# Side-chain swaps in an antibody Fv against a Corynebacterium DUF3806 protein

Target, a DUF3806 domain-containing protein from Corynebacterium: MFTDIDDATRAHIDRDLAEAAVAGINGSISDIVASFEETLGEYLALDPDLQRAYPRGDTARIFGTALGDAFIREHGFQWQMLNDDYGTDLVVASPSRDMYTAPLVVVDTRFEDDETGKLTAFIAQFLGE

Starting Fv: VH: QVQLQESGPGLVKPSETLSLTCTVSGFYSSLLHWHWVRQAPGKGLEWLGVIVGKGFAVYNTPFTSRLTISVDTSKNQFSLKLSSVTAADTAVYYCARNESHRLLHWGQGTLVTVSS VL: EIVLTQSPDFQSVTPKEKVTITCRASQSSDSSPHWYQQKPDQSPKLLIKHTSTLMSGIPSRFSGSGSGTDFTLTINSLEAEDAATYYCQQKPGPTRTFGQGTKLEIK

Modelled complex:
Amino acid sequence: MFTDIDDATRAHIDRDLAEAAVAGINGSISDIVASFEETLGEYLALDPDLQRAYPRGDTARIFGTALGDAFIREHGFQWQMLNDDYGTDLVVASPSRDMYTAPLVVVDTRFEDDETGKLTAFIAQFLGE
Amino acid sequence: QVQLQESGPGLVKPSETLSLTCTVSGFYSSLLHWHWVRQAPGKGLEWLGVIVGKGFAVYNTPFTSRLTISVDTSKNQFSLKLSSVTAADTAVYYCARNESHRLLHWGQGTLVTVSS
Amino acid sequence: EIVLTQSPDFQSVTPKEKVTITCRASQSSDSSPHWYQQKPDQSPKLLIKHTSTLMSGIPSRFSGSGSGTDFTLTINSLEAEDAATYYCQQKPGPTRTFGQGTKLEIK
Repeated sequence: MFTDIDDATRAHIDRDLAEAAVAGINGSISDIVASFEETLGEYLALDPDLQRAYPRGDTARIFGTALGDAFIREHGFQWQMLNDDYGTDLVVASPSRDMYTAPLVVVDTRFEDDETGKLTAFIAQFLGE
Repeated sequence: QVQLQESGPGLVKPSETLSLTCTVSGFYSSLLHWHWVRQAPGKGLEWLGVIVGKGFAVYNTPFTSRLTISVDTSKNQFSLKLSSVTAADTAVYYCARNESHRLLHWGQGTLVTVSS
Repeated sequence: EIVLTQSPDFQSVTPKEKVTITCRASQSSDSSPHWYQQKPDQSPKLLIKHTSTLMSGIPSRFSGSGSGTDFTLTINSLEAEDAATYYCQQKPGPTRTFGQGTKLEIK
């Protein structure tokens, strides 16, 4: 079930987008994904102690929010809250709600990978490319 | 527009601690990487280390025992401390900020001389 | 640790000549190198990212190429303003490494 985001969530998104713009990650979906893959590659090259200290949460939040905004700009998606059997997720959804993704979760999950490229592959499959 | 400015003492005595501050204009982002790079007179660029966000730092191997990089987000500043300096640490010190994974924004540099 | 060795260390060149600067990595890396230009008394300036991509505003006489451990920066028709020191940079994992630099002077 999709519901509109509240004012507090809007404010958090706006704050995260301001941080993304300062970092230069406010371009196309393709640009944001490429920048994230480079960041992920740097993370994967760290030894395990440095990986545990890496600011993964902030990184995933800012990249995920930037990616979600790019879906809005390029494909007319909207921010929504999706309530299902697994809980509540912040998603971007198409106008008909037949396409949706949780960009913060999709990005954060990449830090569990053993190689780069899986976000790129996900986006290509999601958009039918 | 991002601008970076190094500041600190131009002269440091041997065995003491070299301490520099980089003041950054513009908005803070937790994704930005803040670097220190130095250049001894007539020599090439030497990367010293990077700090990400509020405290994740990685140092060039020769400096791991002497170098500390820290950040004060309330002042838009990040700092370098290099302990036990010798004349070999005489250099122009640059602060730099990445954009993506490259050092796009550089300060003007400040000369630090280590001499008695 | 990756060591970057540039060649030559120094070259005196005539305007309009073609100049080639090489950068050799001690081992292969997944990271593509960047090239920086440093004019006298100035901060370094990013010239080429990811081996071959020119930064905005950089003249088309500059180009980069290479793969594996061997990379080049080429200036097709040198101009007097190109007198500078050029550095390659690579980031093997979490660190950054610069080559020792190549100084170009005008004859």

The site was largely helical. It included acidic residues (E19, E38, E42, D58), small polar ones (S35, T39) and nonpolar ones (A18, V22, A23, L50, A53, I62, F63), along with T59. Loops contributed G24, I25, L46, Y54 and P55.

Target residues carry no prefix, while H: and L: mark the binder's heavy and light chains, each numbered sequentially. Each step made one swap in the parent, the best design up to that point. All structures and outcomes here were computed, and none was measured.

## Step 1: L:P94->D

Aspartate replaced a CDR-L3 proline whose contacts were unknown, because the starting Fv could not be placed reliably on the target. The swap gave what was likely a poorer binder than the parent. The variant's placement was also uncertain, so no contact explained the result.

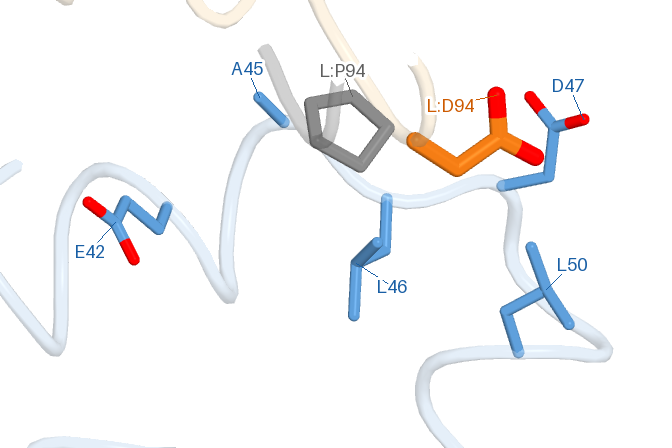
L:P94->D near target E42, L46 and L50, with the old side chain gray, the new one orange and target residues blue. Only one of the repeated predictions is pictured each time, with dashes for its possible hydrogen bonds; some don't hold up in repeat predictions, and the text doesn't count them.

## Step 2: H:S29->E

A small CDR-H1 serine, with no assignable partners, became a longer, negatively charged glutamate. The Fv was predicted to be less able to bind. No dependable binding geometry emerged to show why.

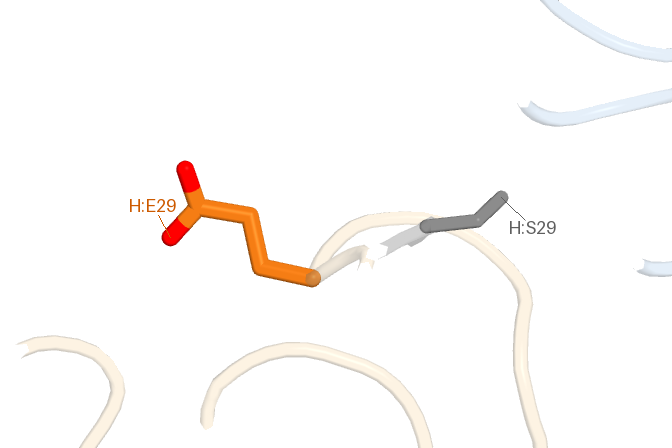
H:S29->E, with the old binder laid onto the new pose and no target residue close enough to draw.

## Step 3: H:S29->K

The same serine became positively charged lysine. This variant was expected to engage the target less tightly than the parent. Its contacts were unresolved, but losses with both charges suggested that the sign of the charge was not the issue.

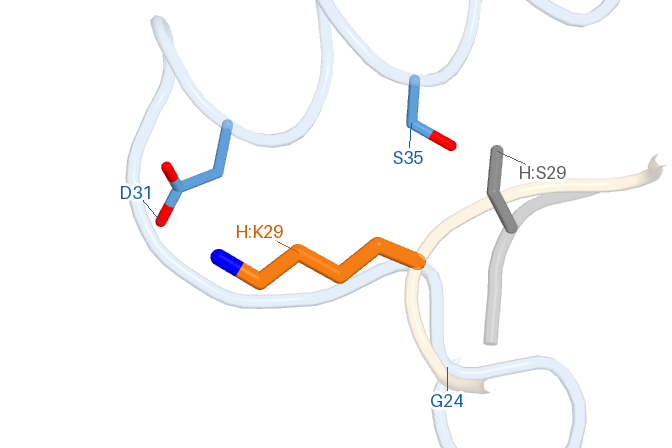
H:S29->K near target G24, D31 and S35, with the old binder laid onto the new pose.

## Step 4: H:H101->R

In CDR-H3, a histidine of unknown contacts gave way to the longer, more basic arginine. The modeled complex was destabilized. Without a trustworthy pose, the cause stayed open.

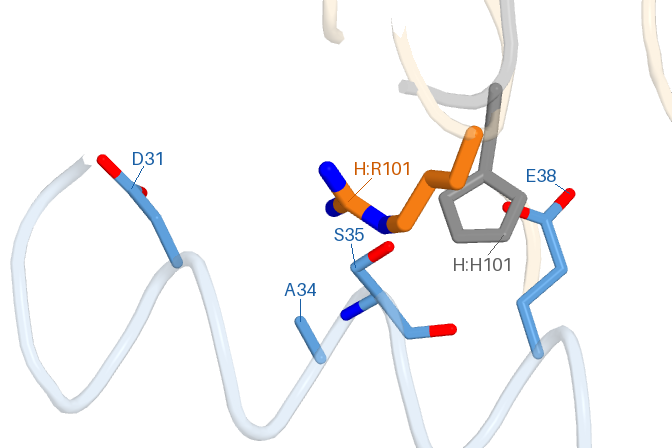
H:H101->R near target D31, S35 and E38, with the old binder superposed on the new pose.

## Step 5: H:S29->A

Alanine removed the hydroxyl of H:S29, whose partners were still undefined. The variant was a worse predicted binder than the parent. It too lacked a reliable pose, but since alanine adds no bulk, the hydroxyl itself may have mattered.

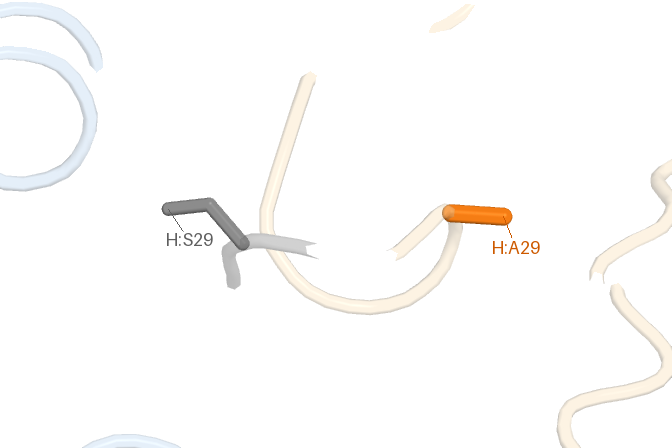
H:S29->A, with the old binder superposed on the new pose and no target residue within drawing range.

## Step 6: H:S30->R

The neighboring serine, likewise without known contacts, became a large, cationic arginine. The result was likely a poorer binder, for reasons its uncertain placement could not reveal. The starting Fv remained the parent.

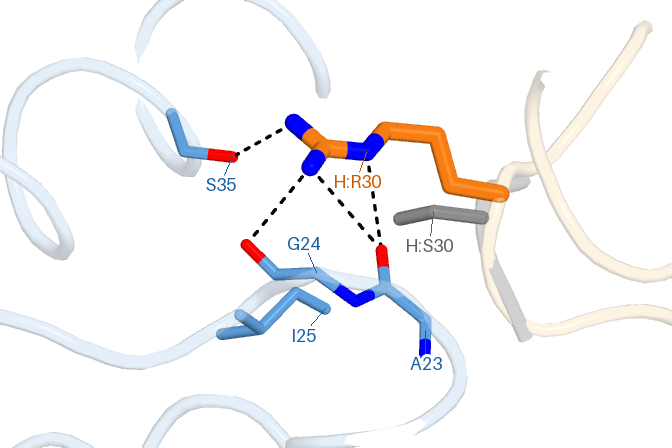
H:S30->R near target A23, G24, I25 and S35, with the old binder laid onto the new pose.

## Step 7: H:S100->N

Asparagine replaced a CDR-H3 serine with no established partners. The Fv was predicted to be better able to bind, and it became the parent.

It now took a well-defined pose, in which H:N100 hydrogen-bonded to S35. An amide reaches farther than a serine hydroxyl and offers separate donor and acceptor groups, which probably helped anchor the loop.

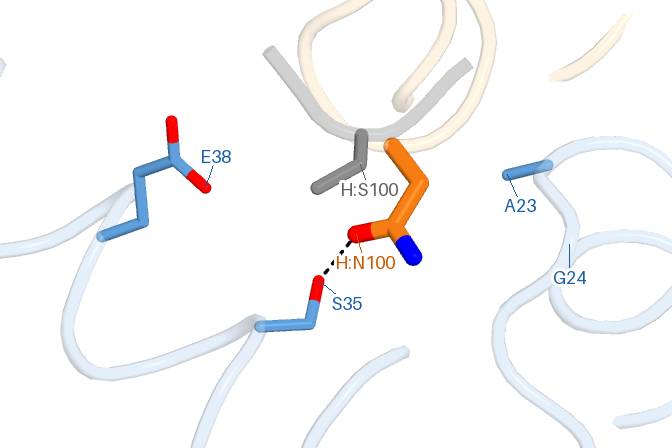
H:S100->N beside target A23, G24, S35 and E38.

## Step 8: H:S29->K

Lysine was placed at H:S29 in the new parent, where the serine hydrogen-bonded to the E19 backbone and lay against E19 and V22. The variant was expected to engage the target far less tightly and was set aside.

It could no longer be positioned with confidence. A nearby glutamate might seem to invite lysine, but the serine's bond was to the backbone, a short-range interaction that a long side chain probably could not reproduce.

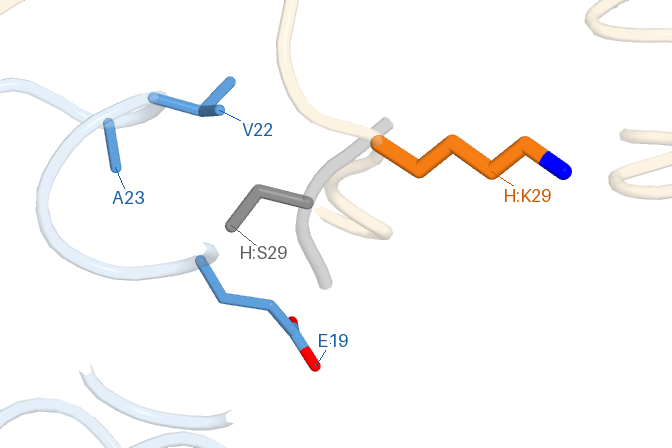
H:S29->K near target E19, V22 and A23, with the variant laid onto the parent's pose.

## Step 9: L:P94->L

Leucine replaced L:P94, which in this parent rested against target L46. The modeled complex was stabilized, and the swap was kept.

L:L94 retained that contact and also reached E42, although L:K91 lost its packing against E38. The longer nonpolar side chain plausibly covered both target L46 and the hydrocarbon stem of E42, a role poorly suited to the aspartate of step 1.

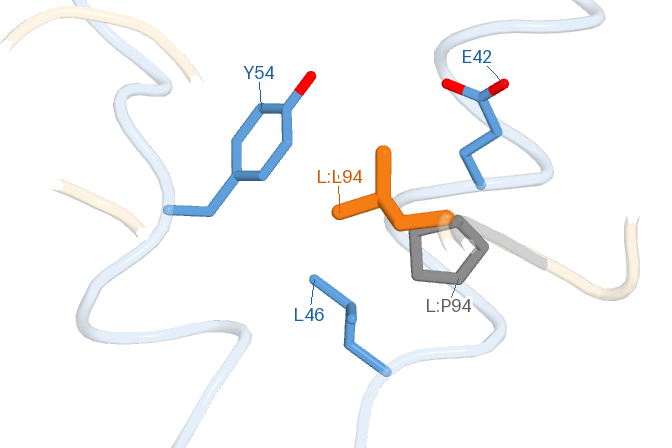
L:P94->L beside target E42, L46 and Y54.

## Step 10: H:S29->K

With L:L94 in place, lysine replaced H:S29, which still bonded to the E19 backbone and touched E19 and V22. The variant was a far worse predicted binder and was dropped.

The lysine only grazed E19, with neither the hydrogen bond nor the V22 contact. A need for a compact hydroxyl would account for this, and for the glutamate and alanine results as well.

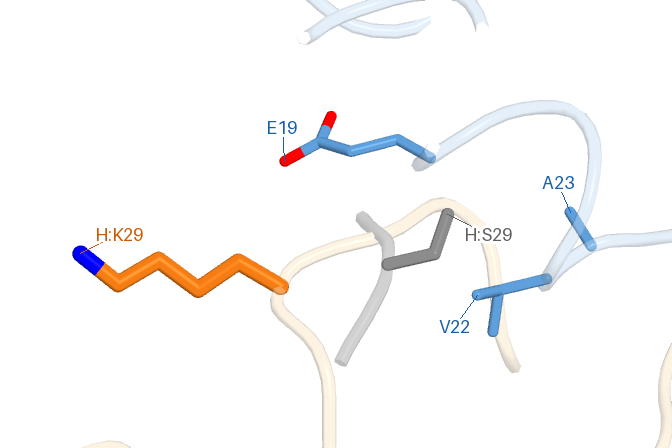
H:S29->K beside target E19, V22 and A23.

## Step 11: H:F56->V

Valine replaced a CDR-H2 phenylalanine that lay across target L46, L50, A53, Y54 and P55. This was likely a far better binder than the parent, and it was carried forward.

H:V56 kept all those partners except P55. Meanwhile, H:V52 gained contact with Y54, and H:N100 formed a backbone-to-backbone hydrogen bond with A23. The ring may have held the surfaces apart, so that a smaller hydrophobic group let other residues settle in.

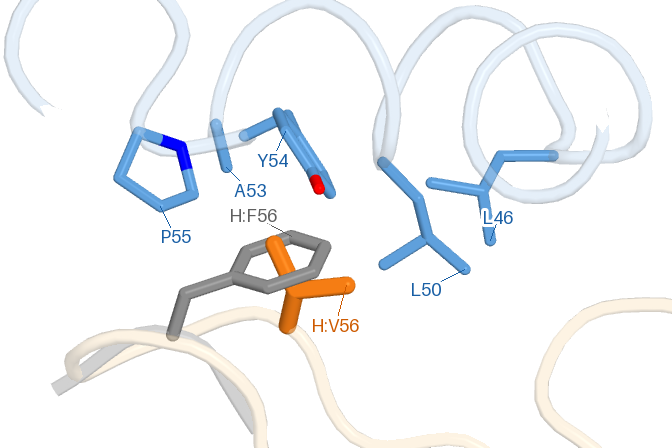
H:F56->V among target L46, L50, A53, Y54 and P55.

## Step 12: H:L31->D

Aspartate replaced the CDR-H1 leucine that nestled among A23, T59, I62 and F63. The Fv was predicted to be much less able to bind, so leucine stayed.

H:D31 merely brushed T59 and I62, and the pose shifted. H:S29 lost its bond to the E19 backbone and its V22 contact, while the H:S30 backbone lost its bond to E19. Burying a carboxylate in a mostly nonpolar pocket is costly, which probably dislodged the loop.

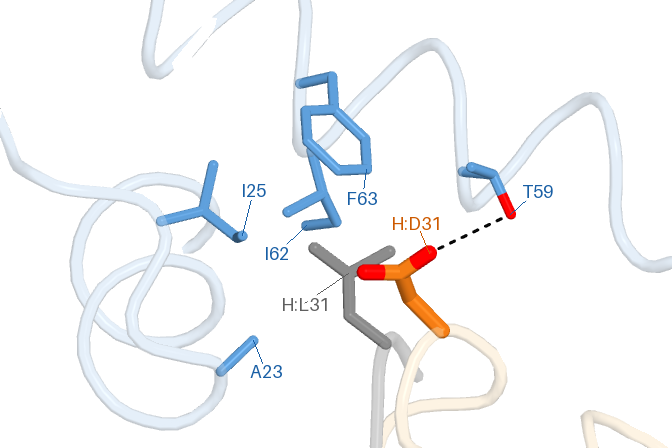
H:L31->D near target A23, T59, I62 and F63.

## Step 13: H:N100->M

Methionine replaced H:N100, whose side chain hydrogen-bonded to S35 and the G24 backbone. The asparagine also touched G24 and I25, and its backbone bonded to that of A23. The variant was expected to engage the target far less tightly and was not kept.

H:M100 preserved only the A23 bond and the G24 contact. New contacts from H:L32 and H:R97 to V22, and from H:E99 to G24, did not compensate. The amide's hydrogen bonds, which methionine cannot replace, appeared to matter more.

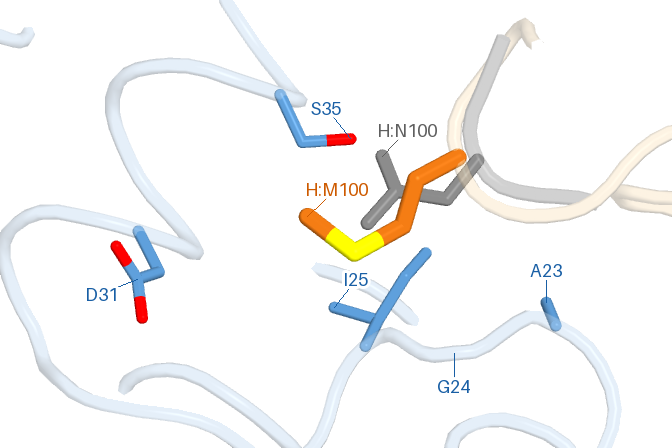
H:N100->M beside target A23, G24, I25 and S35.

## Step 14: L:L94->I

L:L94, in contact with target E42 and L46, became its isomer isoleucine. The stability of the modeled complex was essentially unaffected, and the parent was retained.

L:I94 still touched E42, but both it and H:V56 lost contact with target L46. The position apparently tolerated either branching pattern, perhaps because reaching E42 counted for more.

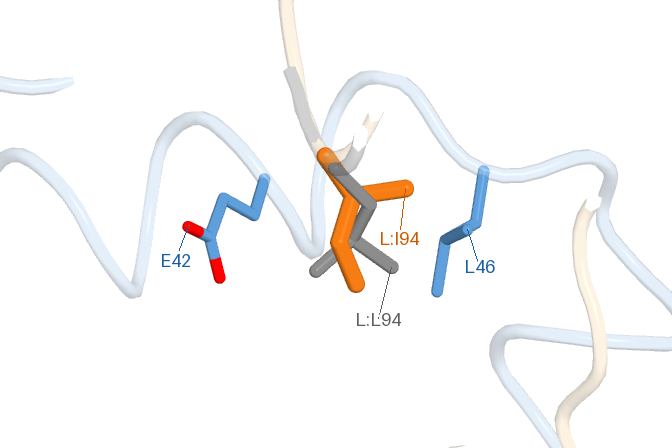
L:L94->I beside target E42 and L46.

## Step 15: H:L31->Y

Tyrosine replaced H:L31 in the pocket lined by A23, T59, I62 and F63. The variant was a worse predicted binder than the parent and was set aside.

H:Y31 added a hydrogen bond to T39 but lost I62. H:R97 gained a bond to the V22 backbone, and H:E99 touched G24. However, H:S29 left V22, H:S30 lost a bond to E19, and H:N100 lost its bond to the G24 backbone. The ring probably suited the pocket better than a charge did, yet was bulky enough to disturb its neighbors.

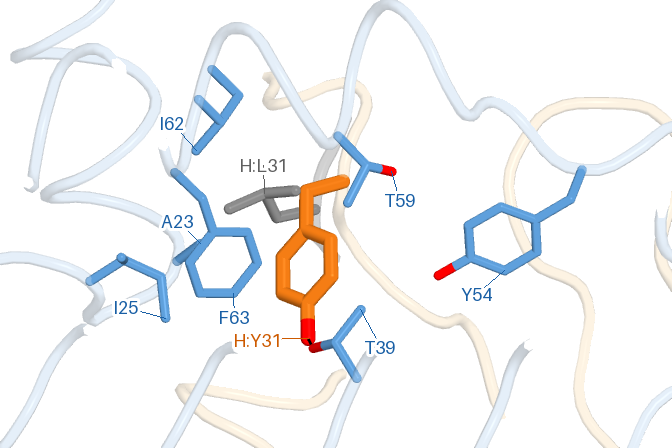
H:L31->Y among target A23, T39, T59, I62 and F63.

## The resulting design

The best design carried H:S100->N, L:P94->L and H:F56->V, and it was predicted to bind far better than the starting Fv.

Final Fv: VH: QVQLQESGPGLVKPSETLSLTCTVSGFYSSLLHWHWVRQAPGKGLEWLGVIVGKGVAVYNTPFTSRLTISVDTSKNQFSLKLSSVTAADTAVYYCARNENHRLLHWGQGTLVTVSS VL: EIVLTQSPDFQSVTPKEKVTITCRASQSSDSSPHWYQQKPDQSPKLLIKHTSTLMSGIPSRFSGSGSGTDFTLTINSLEAEDAATYYCQQKPGLTRTFGQGTKLEIK

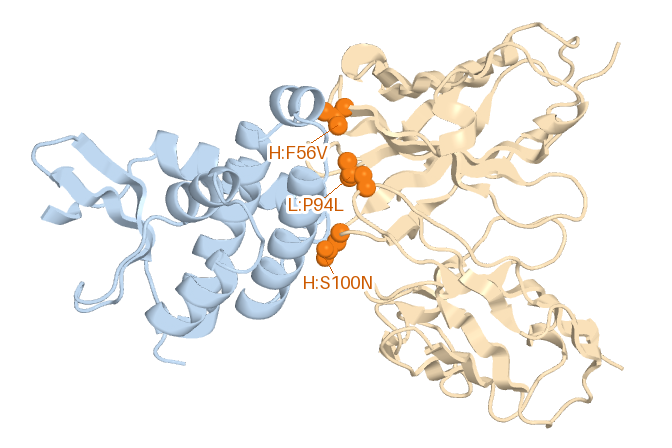
The final complex, with the target pale blue, the binder pale orange and the side chains that differ from the start as orange spheres.

## What the target wants from a binder

In CDR-H1, the predictions favored serines at H:29 and H:30, both hydrogen-bonded to E19, and leucine at H:31 against A23, T59, I62 and F63. In CDR-H3, they favored asparagine at H:100, bonded to A23, G24 and S35, and histidine at H:101, bonded to S35, T39 and E42.

Around target L46, they favored aliphatic side chains: a compact valine at H:56, and leucine or isoleucine at L:94 reaching E42. Packing by H:F27, H:L32, H:V52 and H:E99 and a salt bridge from L:K91 to E38 completed the modeled interface, though these positions were never varied.

The predictions disfavored aspartate at H:31 or L:94, the aromatic rings tried at H:31 and H:56, methionine or serine at H:100, and every replacement tried for H:S29. Despite the site's acidic residues, lysine at H:29 and arginine at H:30 or H:101 all lowered predicted binding. Overall, they favored close hydrogen bonds and nonpolar side chains sized to fit.